The starting design was a nanobody against an anti-sigma factor antagonist from Betaproteobacteria.

Target sequence: MSFEHYSSDEQGARLVSLKGRIDSATASAFEQAVQDLFATPGARALLDFAAVDYISSAGLRVVLMAAKRAKQAQGRLLLCSLPQHVREVFEISGFLKIIDSVTDRNEGFRQLAA

Starting nanobody: EVQLVESGGGLVQPGGSLRLSCAASGFTHDIYIEHWVRQAPGKGLEWIGRIILFGVTDYAPSLKSLVTISRDNSKNTLYLQMNSLRAEDTATYYCVRMDIKSIHRRTYHWGQGTTVTVSS

This is the structural model for those sequences.
């Protein structure tokens, strides 16, 4: 099982669509996909997890560091379409106090436009 | 070998303050949640609060104004500051660390506890 991603600029934000497994073998590719999202101050980005099968602690670290970079750049990062098993880890850990999430892409773009 | 060691407990008068410490060693994971939990004599466990990445804290509503959880990363030590102590705060206080390895794999580690007695 591999990791794939696709990025596009839509409605004034960067959408990063993620697919597959985010584990210790693929976390660096995930980091490369997100590391520059907030190089520009005030940048807005949406990460779409709809096709993510698995995320390890290495992948969670990449997400949390991206959220930190967003805050430092006075930008905004949203996660969307978290599969139930991924969302449960974020909820139990309290990480949703650090990272905003929404149900789907459409809600994500609406919130980023506000 | 992982270890959590609480300290700082003892006898304190009502209205006093106390800071408990929890020194961690042997842990290798960098994504984890640290909690304080207490157990009064003859009672069940009571969750006090937690600290997560970036220093964000979350507390039991009934204790929110009375306690503060903090962390010194250079000493790998978790703290619980308790103020305005009351007899009902008499308990054994435990630190608990939840390491997150993956979506489906979490491990919990408990310290041995430190006893606080609030008595006039």
């Amino acid at each position: 099982m591999s990791f794939e991603h696709y990025s596009s600029d839509e409605q004034g934000a960067r959408l990063v669509s993620l697919k597959g497994r985010i584990d210790s073998a693929t976390a660096s590719a995930f980091e490369q996909a997100v590391q520059d999202l907030f190089a520009t101050p005030g940048a807005r980005a949406l990460l779409d997890f709809a096709a993510v099968d698995y995320i390890s602690s290495a992948g969670l670290r990449v997400v949390l560091m991206a959220a930190k970079r967003a805050k430092q750049a006075q930008g905004r990062l949203l996660l969307c379409s978290l599969p139930q098993h991924v969302r449960e880890v974020f909820e139990i850990s309290g990480f949703l106090k650090i990272i905003d999430s929404v149900t789907d892409r459409n809600e994500g773009f609406r919130q980023l436009a506000a | 070998e992982v270890q959590l060691v609480e300290s700082g407990g003892g006898l304190v008068q009502p209205g006093g303050s106390l800071r408990l410490s929890c020194a961690a060693s042997g842990f290798t994971h960098d994504i984890y949640i640290e909690h304080w939990v207490r157990q009064a004599p003859g009672k069940g466990l009571e969750w006090i609060g937690r600290i997560i990445l970036f220093g964000v804290t979350d507390y039991a509503p009934s204790l929110k104004s009375l306690v503060t959880i903090s962390r010194d990363n250079s000493k790998n030590t978790l703290y619980l500051q308790m103020n305005s102590l009351r007899a009902e705060d008499t308990a054994t206080y435990y630190c608990v660390r939840m390491d997150i390895k993956s979506i489906h794999r979490r491990t919990y580690h408990w310290g041995q506890g430190t006893t606080v007695t609030v008595s006039s």

All structures and binding outcomes here were computed, not measured. Residues are numbered sequentially along each chain, not by an antibody scheme, and belong to the binder unless labelled as the target's.

The nanobody sat on a largely helical surface. In CDR1, D30 formed a salt bridge with target R61, and I31 lay against target F95. In CDR2, I52, L53 and F54 covered a hydrophobic patch made of target L64, F95 and I98. CDR3 reached from target I92 to the loop carrying target Y54 and I55. Each variant was made from, and compared with, the best design so far, called the working design.

## H29D

H29, in CDR1, had no stable contact with the target. With aspartate there, the variant was expected to be a stronger binder and became the working design. D29 found no steady partner either, and V56 eased away from target K97, so the contacts did not explain the gain. Longer-range attraction to target R61 may have helped.

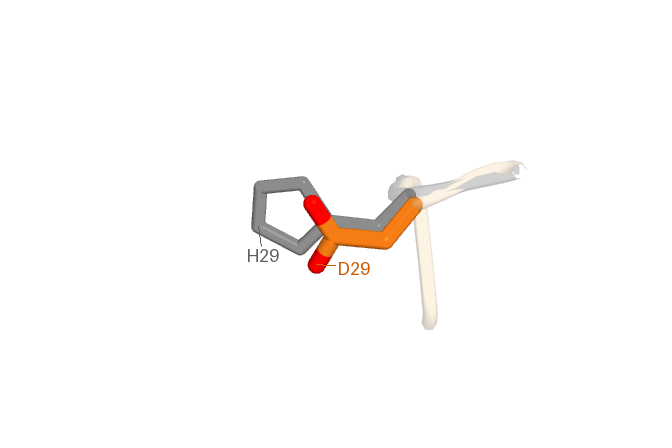
H29D, with no target residue near enough to draw; close-ups show the old side chain in gray, the new one in orange and target residues in blue. Dashes in these pictures mark polar contacts in a single prediction; some don't hold up in repeat predictions, and the text doesn't count them.

## I33Y

I33, a CDR1 residue resting against target S93 and F95, was changed to tyrosine. The prediction was a much weaker binder. The variant could not be placed reliably on the target, perhaps because the ring was too bulky for the space.

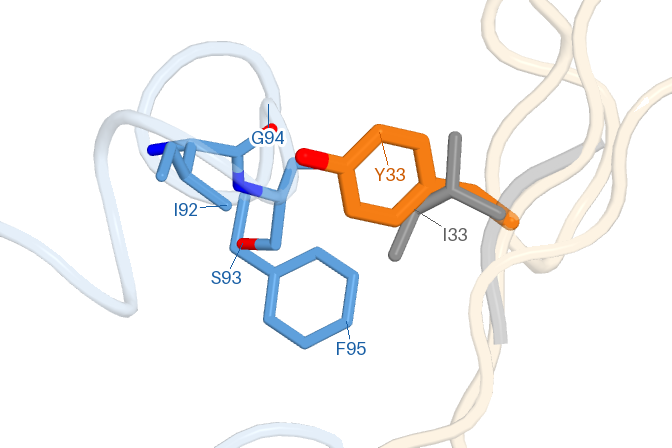
I33Y laid onto the earlier design's pose, with target I92, S93, G94 and F95.

## V56D

V56 in CDR2 only grazed target K97 and I98. Aspartate in its place was expected to give a weaker binder. D56 stayed just as marginal, forming no salt bridge with target K97, while I33 and I100 lost contact with target F95. The charge probably cost some hydration without gaining a partner.

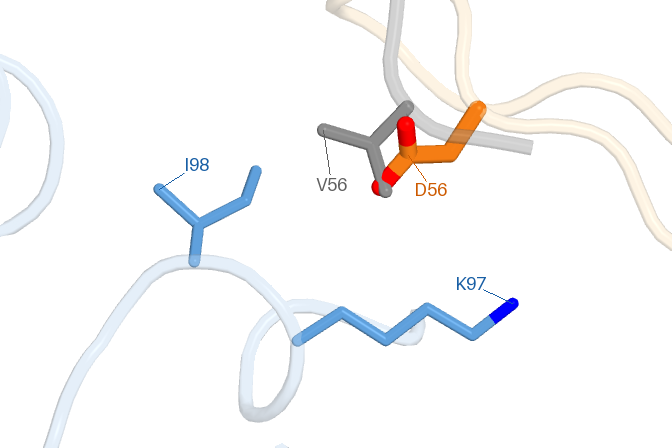
V56D beside target K97 and I98.

## L53P

Proline replaced L53, which leaned on target L64 from CDR2. This variant was predicted to be a stronger binder and was carried forward. P53 touched both target L64 and F95, and D30 settled against target R61, although D58 lost its salt bridge to target K97. The compact, nonpolar ring may have fitted the patch better while stiffening the loop.

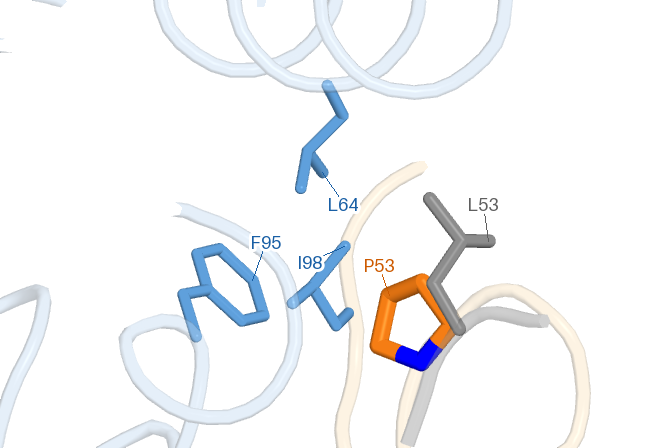
L53P with target L64, F95 and I98.

## D30S

D30 in CDR1 lay against target R61 and formed a salt bridge with it. Serine left the expected binding about the same, and the change was not kept. S30 only brushed target S57 and R61, but I31 gained a contact with target L60. That may have offset the loss, or the salt bridge may have been worth little.

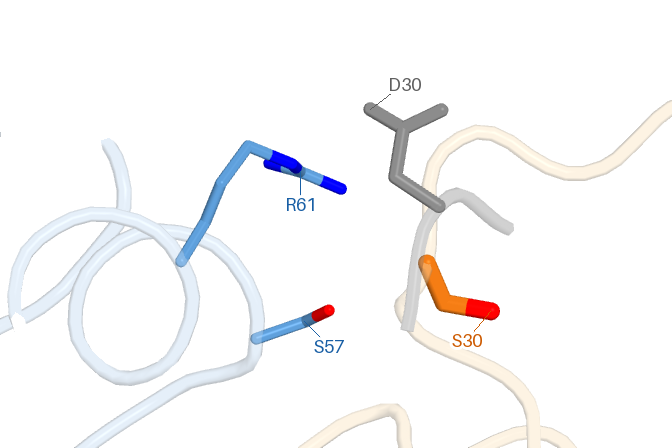
D30S near target S57 and R61.

## I100Q

In CDR3, I100 touched target V89 and F95. Changing it to glutamine was expected to produce a much weaker binder, and no dependable bound structure emerged. A polar amide between those hydrophobic residues would probably have lacked hydrogen-bond partners.

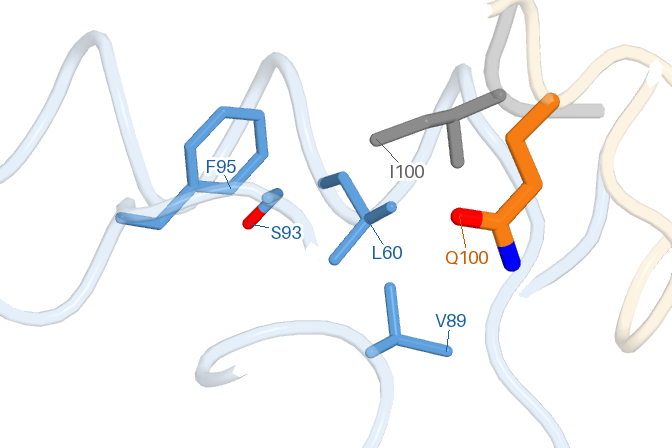
I100Q overlaid on the earlier design's pose, with target L60, V89, S93 and F95.

## I33L

I33, still against target S93 and F95, was exchanged for its isomer leucine. A weaker binder was predicted. L33 held target S93 but not F95. Elsewhere, I100 also left target F95 and R50 lost its hydrogen bond to target I92, although D58 regained its salt bridge. Since the isomers are similarly hydrophobic, isoleucine's branching near the backbone probably mattered.

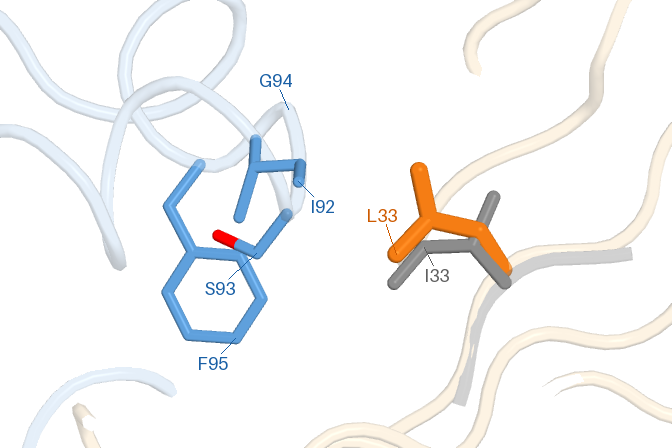
I33L with target I92, S93, G94 and F95.

## I52R

Arginine replaced I52, the CDR2 residue lying over target G94 and I98. The variant was expected to be a far weaker binder. Its placement was uncertain, plausibly because a long, charged side chain could not fit this close, nonpolar contact.

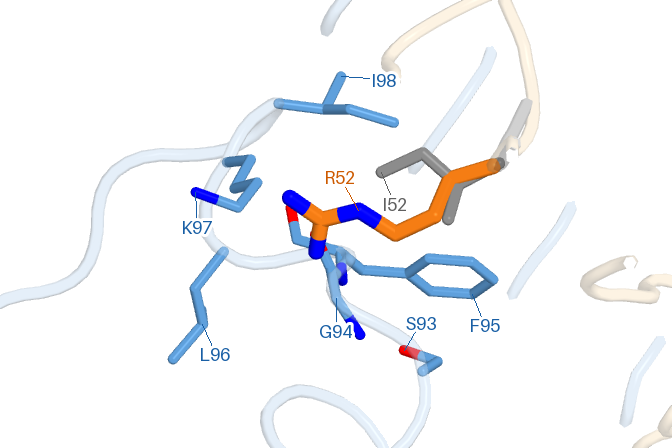
I52R laid onto the earlier design's pose, with target S93 through I98.

## I33H

Histidine was tried in place of I33, against target S93 and F95. Binding was predicted to be much weaker, with no trustworthy model of the complex. Taken with tyrosine and leucine, this suggested a site suited to a compact aliphatic shape and especially intolerant of flat, partly polar rings.

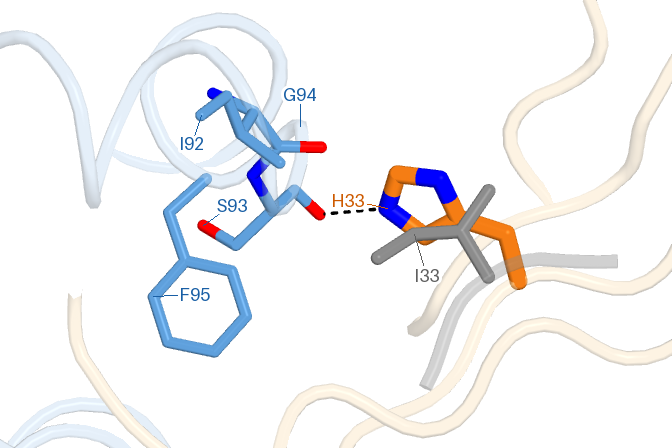
I33H beside target I92, S93, G94 and F95.

## R106A

R106 in CDR3, which rested on target I92, was shortened to alanine. The result was expected to be a weaker binder. A106 made no lasting contact, and the rest of the interface was unchanged. Arginine's long side chain had probably helped to cover target I92, as even charged residues can supply packing.

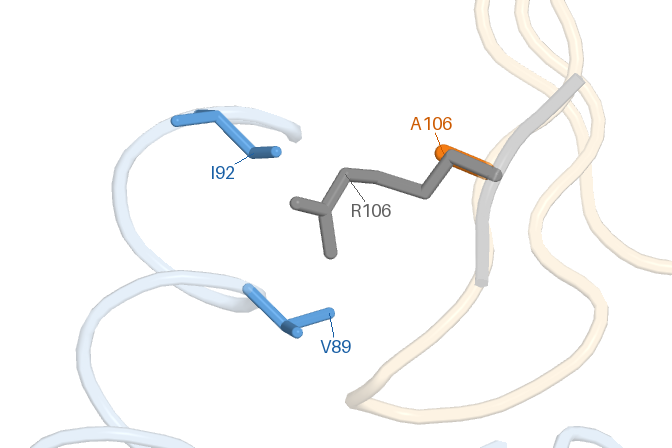
R106A with target V89 and I92.

## I103K

I103 in CDR3 nestled among target Y54, I55, H85, V86 and V89, and shared a backbone hydrogen bond with target I55. With lysine there, a much weaker binder was expected. No convincing binding arrangement was found, likely because the change put a charge into a mostly hydrophobic pocket.

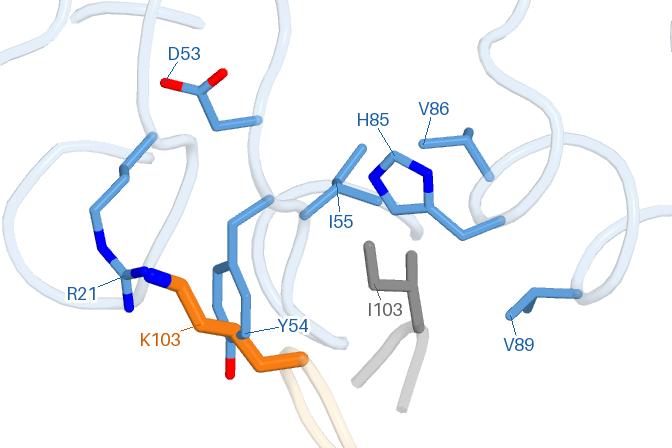
I103K overlaid on the earlier design's pose, with target residues including Y54, I55, H85, V86 and V89.

## Y108D

Y108 in CDR3 made only glancing contact with target I92. The aspartate variant was predicted to be a weaker binder. D108 had no steady contact, and hydrogen bonds from R50 to target I92 and from I103 to target I55 disappeared. The tyrosine may have supported the shape of the binding loops.

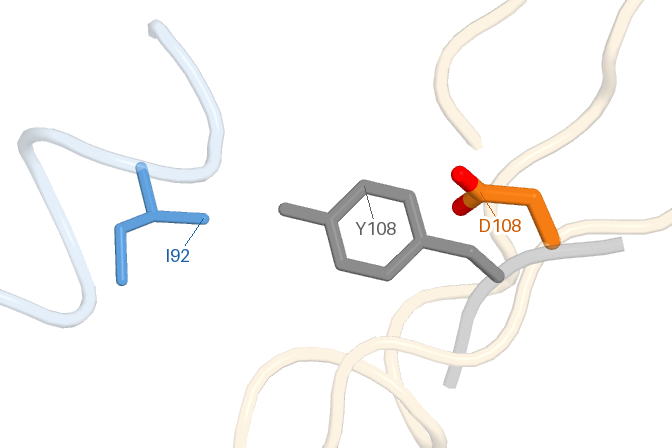
Y108D near target I92.

## M98Y

M98, another CDR3 residue against target I92, became tyrosine. The variant was expected to bind about as well as the working design, which kept methionine. Y98 retained the contact and hydrogen-bonded to the backbone of target I92 and S93. H104 also gained a hydrogen bond to the target, but R50 and K101 each lost one, so gains and losses may have cancelled.

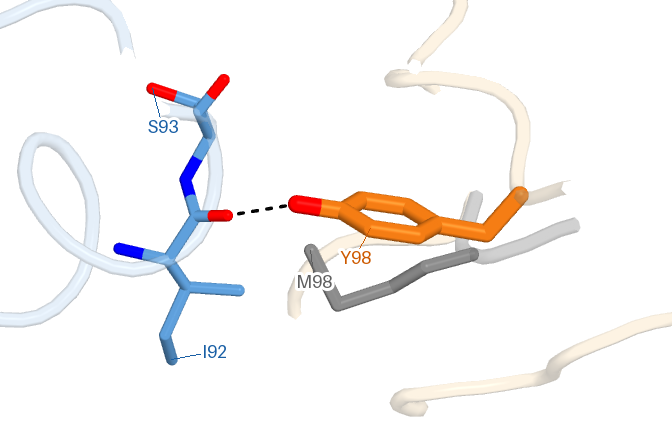
M98Y with target I92 and S93.

## P53D

Aspartate replaced P53, which lay on target L64 and F95. The expectation was a far weaker binder. D53 touched only target L64, and several CDR3 contacts were lost, although the D58 salt bridge returned. Leucine and proline both fared better here, suggesting that this patch needed a nonpolar partner.

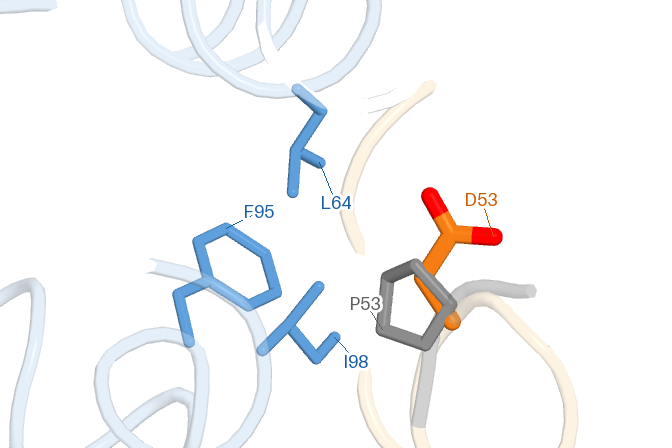
P53D with target L64, F95 and I98.

## R50K

R50 in CDR2 donated a hydrogen bond to the backbone of target I92. Lysine, also positively charged, was predicted to make a much weaker binder. The complex could not be modelled with confidence. Charge alone seemed insufficient, and arginine's reach or flat guanidinium group may have been needed.

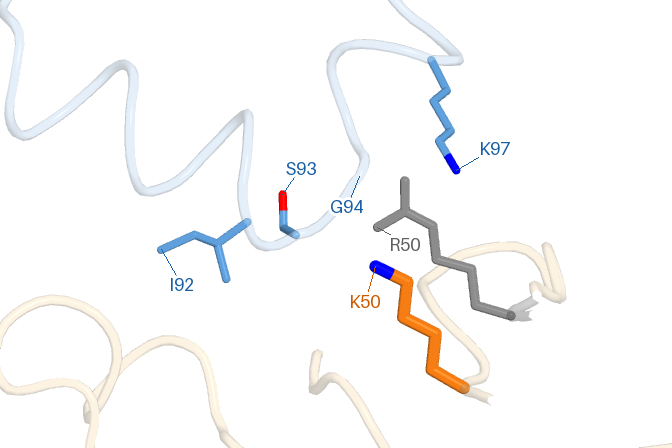
R50K with target I92, S93, G94 and K97.

## I31K

I31 in CDR1, which touched target S57, R61 and F95, was changed to lysine. This variant was expected to be a much weaker binder and had no well-defined position on the target. Lysine probably spoiled a hydrophobic contact while bringing a like charge close to target R61.

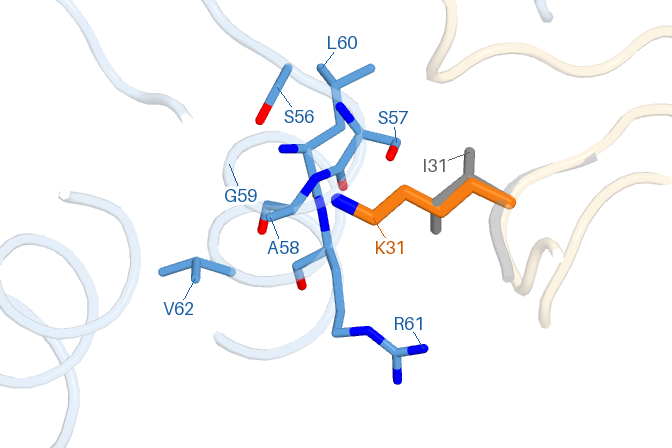
I31K laid onto the earlier design's pose, with target S56 through V62.

## S102D

S102 in CDR3 sat against target Y54. With aspartate there, the variant was expected to be a much stronger binder and became the working design. D102 itself had no stable target contact. Elsewhere, D29 formed a salt bridge with target R61, I52 reached target F95, and I100 moved from target F95 to target S57, while R50 lost its hydrogen bond and D30 packed less closely. The benefit may have come indirectly from this resettling, but the contacts did not establish a cause.

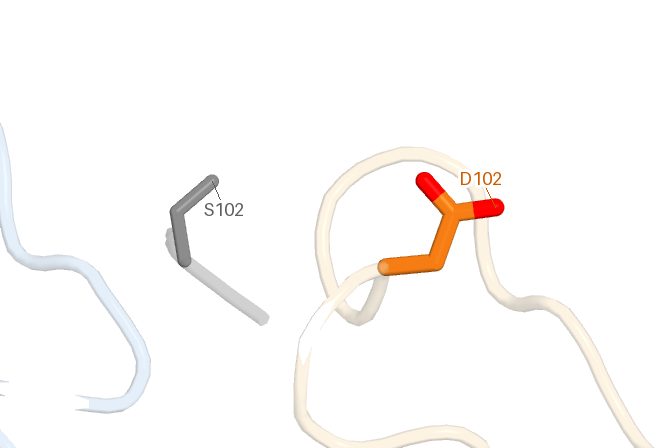
S102D with the old binder laid onto the new pose and no target residue close enough to draw.

## H104V

H104 in CDR3 touched target Y54 and hydrogen-bonded to the backbone of target I55. Valine gave a predicted weaker binder. V104 touched only target S56, and both I31 and I52 lost target F95, despite some new contacts elsewhere. Valine probably could not replace histidine's combination of a ring and hydrogen bonding.

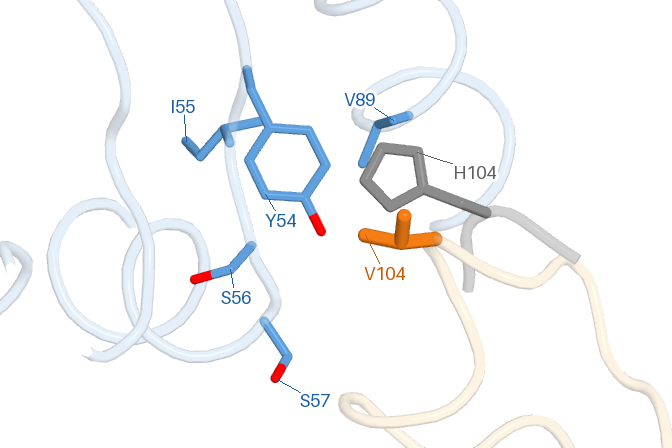
H104V with target Y54, I55, S56, S57 and V89.

## R50S

R50, by now only skimming target E91 through G94 and K97, was changed to serine. A far weaker binder was expected. S50 made no steady contact, the nanobody shifted on the target, and the D29 salt bridge was among the contacts lost. As the lysine variant also suggested, arginine may have helped to orient the binder, even where its direct contacts were light.

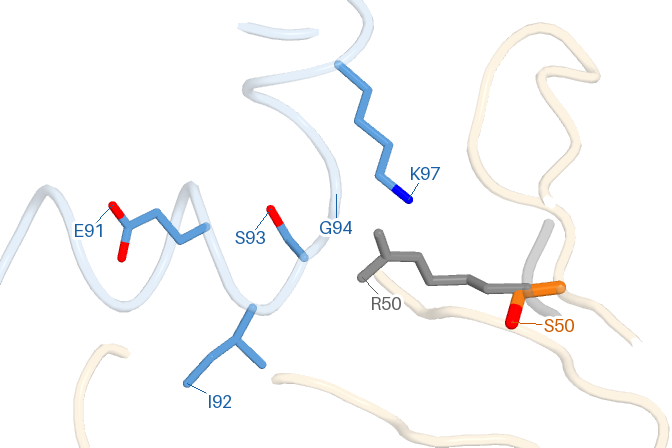
R50S with target E91, I92, S93, G94 and K97.

## The resulting design

The best design overall carried H29D/L53P/S102D. It was expected to be a much stronger binder than the starting nanobody, and its interface was modelled with confidence.

Final sequence: EVQLVESGGGLVQPGGSLRLSCAASGFTDDIYIEHWVRQAPGKGLEWIGRIIPFGVTDYAPSLKSLVTISRDNSKNTLYLQMNSLRAEDTATYYCVRMDIKDIHRRTYHWGQGTTVTVSS

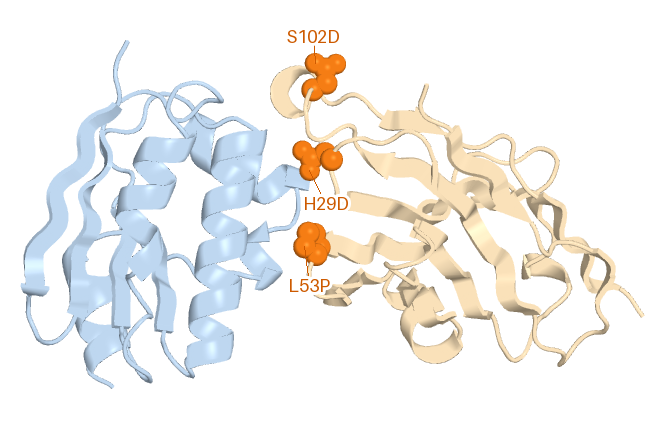
The whole final complex, with the target in pale blue, the binder in pale orange and side chains that differ from the start as orange spheres.

Against this target, the predictions favored well-fitted nonpolar side chains over target L64, V89, I92, F95 and I98. That meant isoleucine at binder positions 31, 33, 52, 100 and 103, and proline at 53. F54 also covered this surface but was never varied. Charged or polar replacements in this core fared badly, and at position 33 even leucine weakened predicted binding.

Around the core, the predictions favored aspartate at 29, within reach of target R61, and at 102, where its role appeared indirect. They also favored keeping H104 against the target's Y54 loop and R106 over target I92. Position 30 tolerated serine and position 98 tolerated tyrosine, both without gain. The changes to avoid included aspartate at 53, 56 or 108 and lysine or serine at 50: added negative charge helped only in particular places, and light contact with the target did not make a residue safe to replace.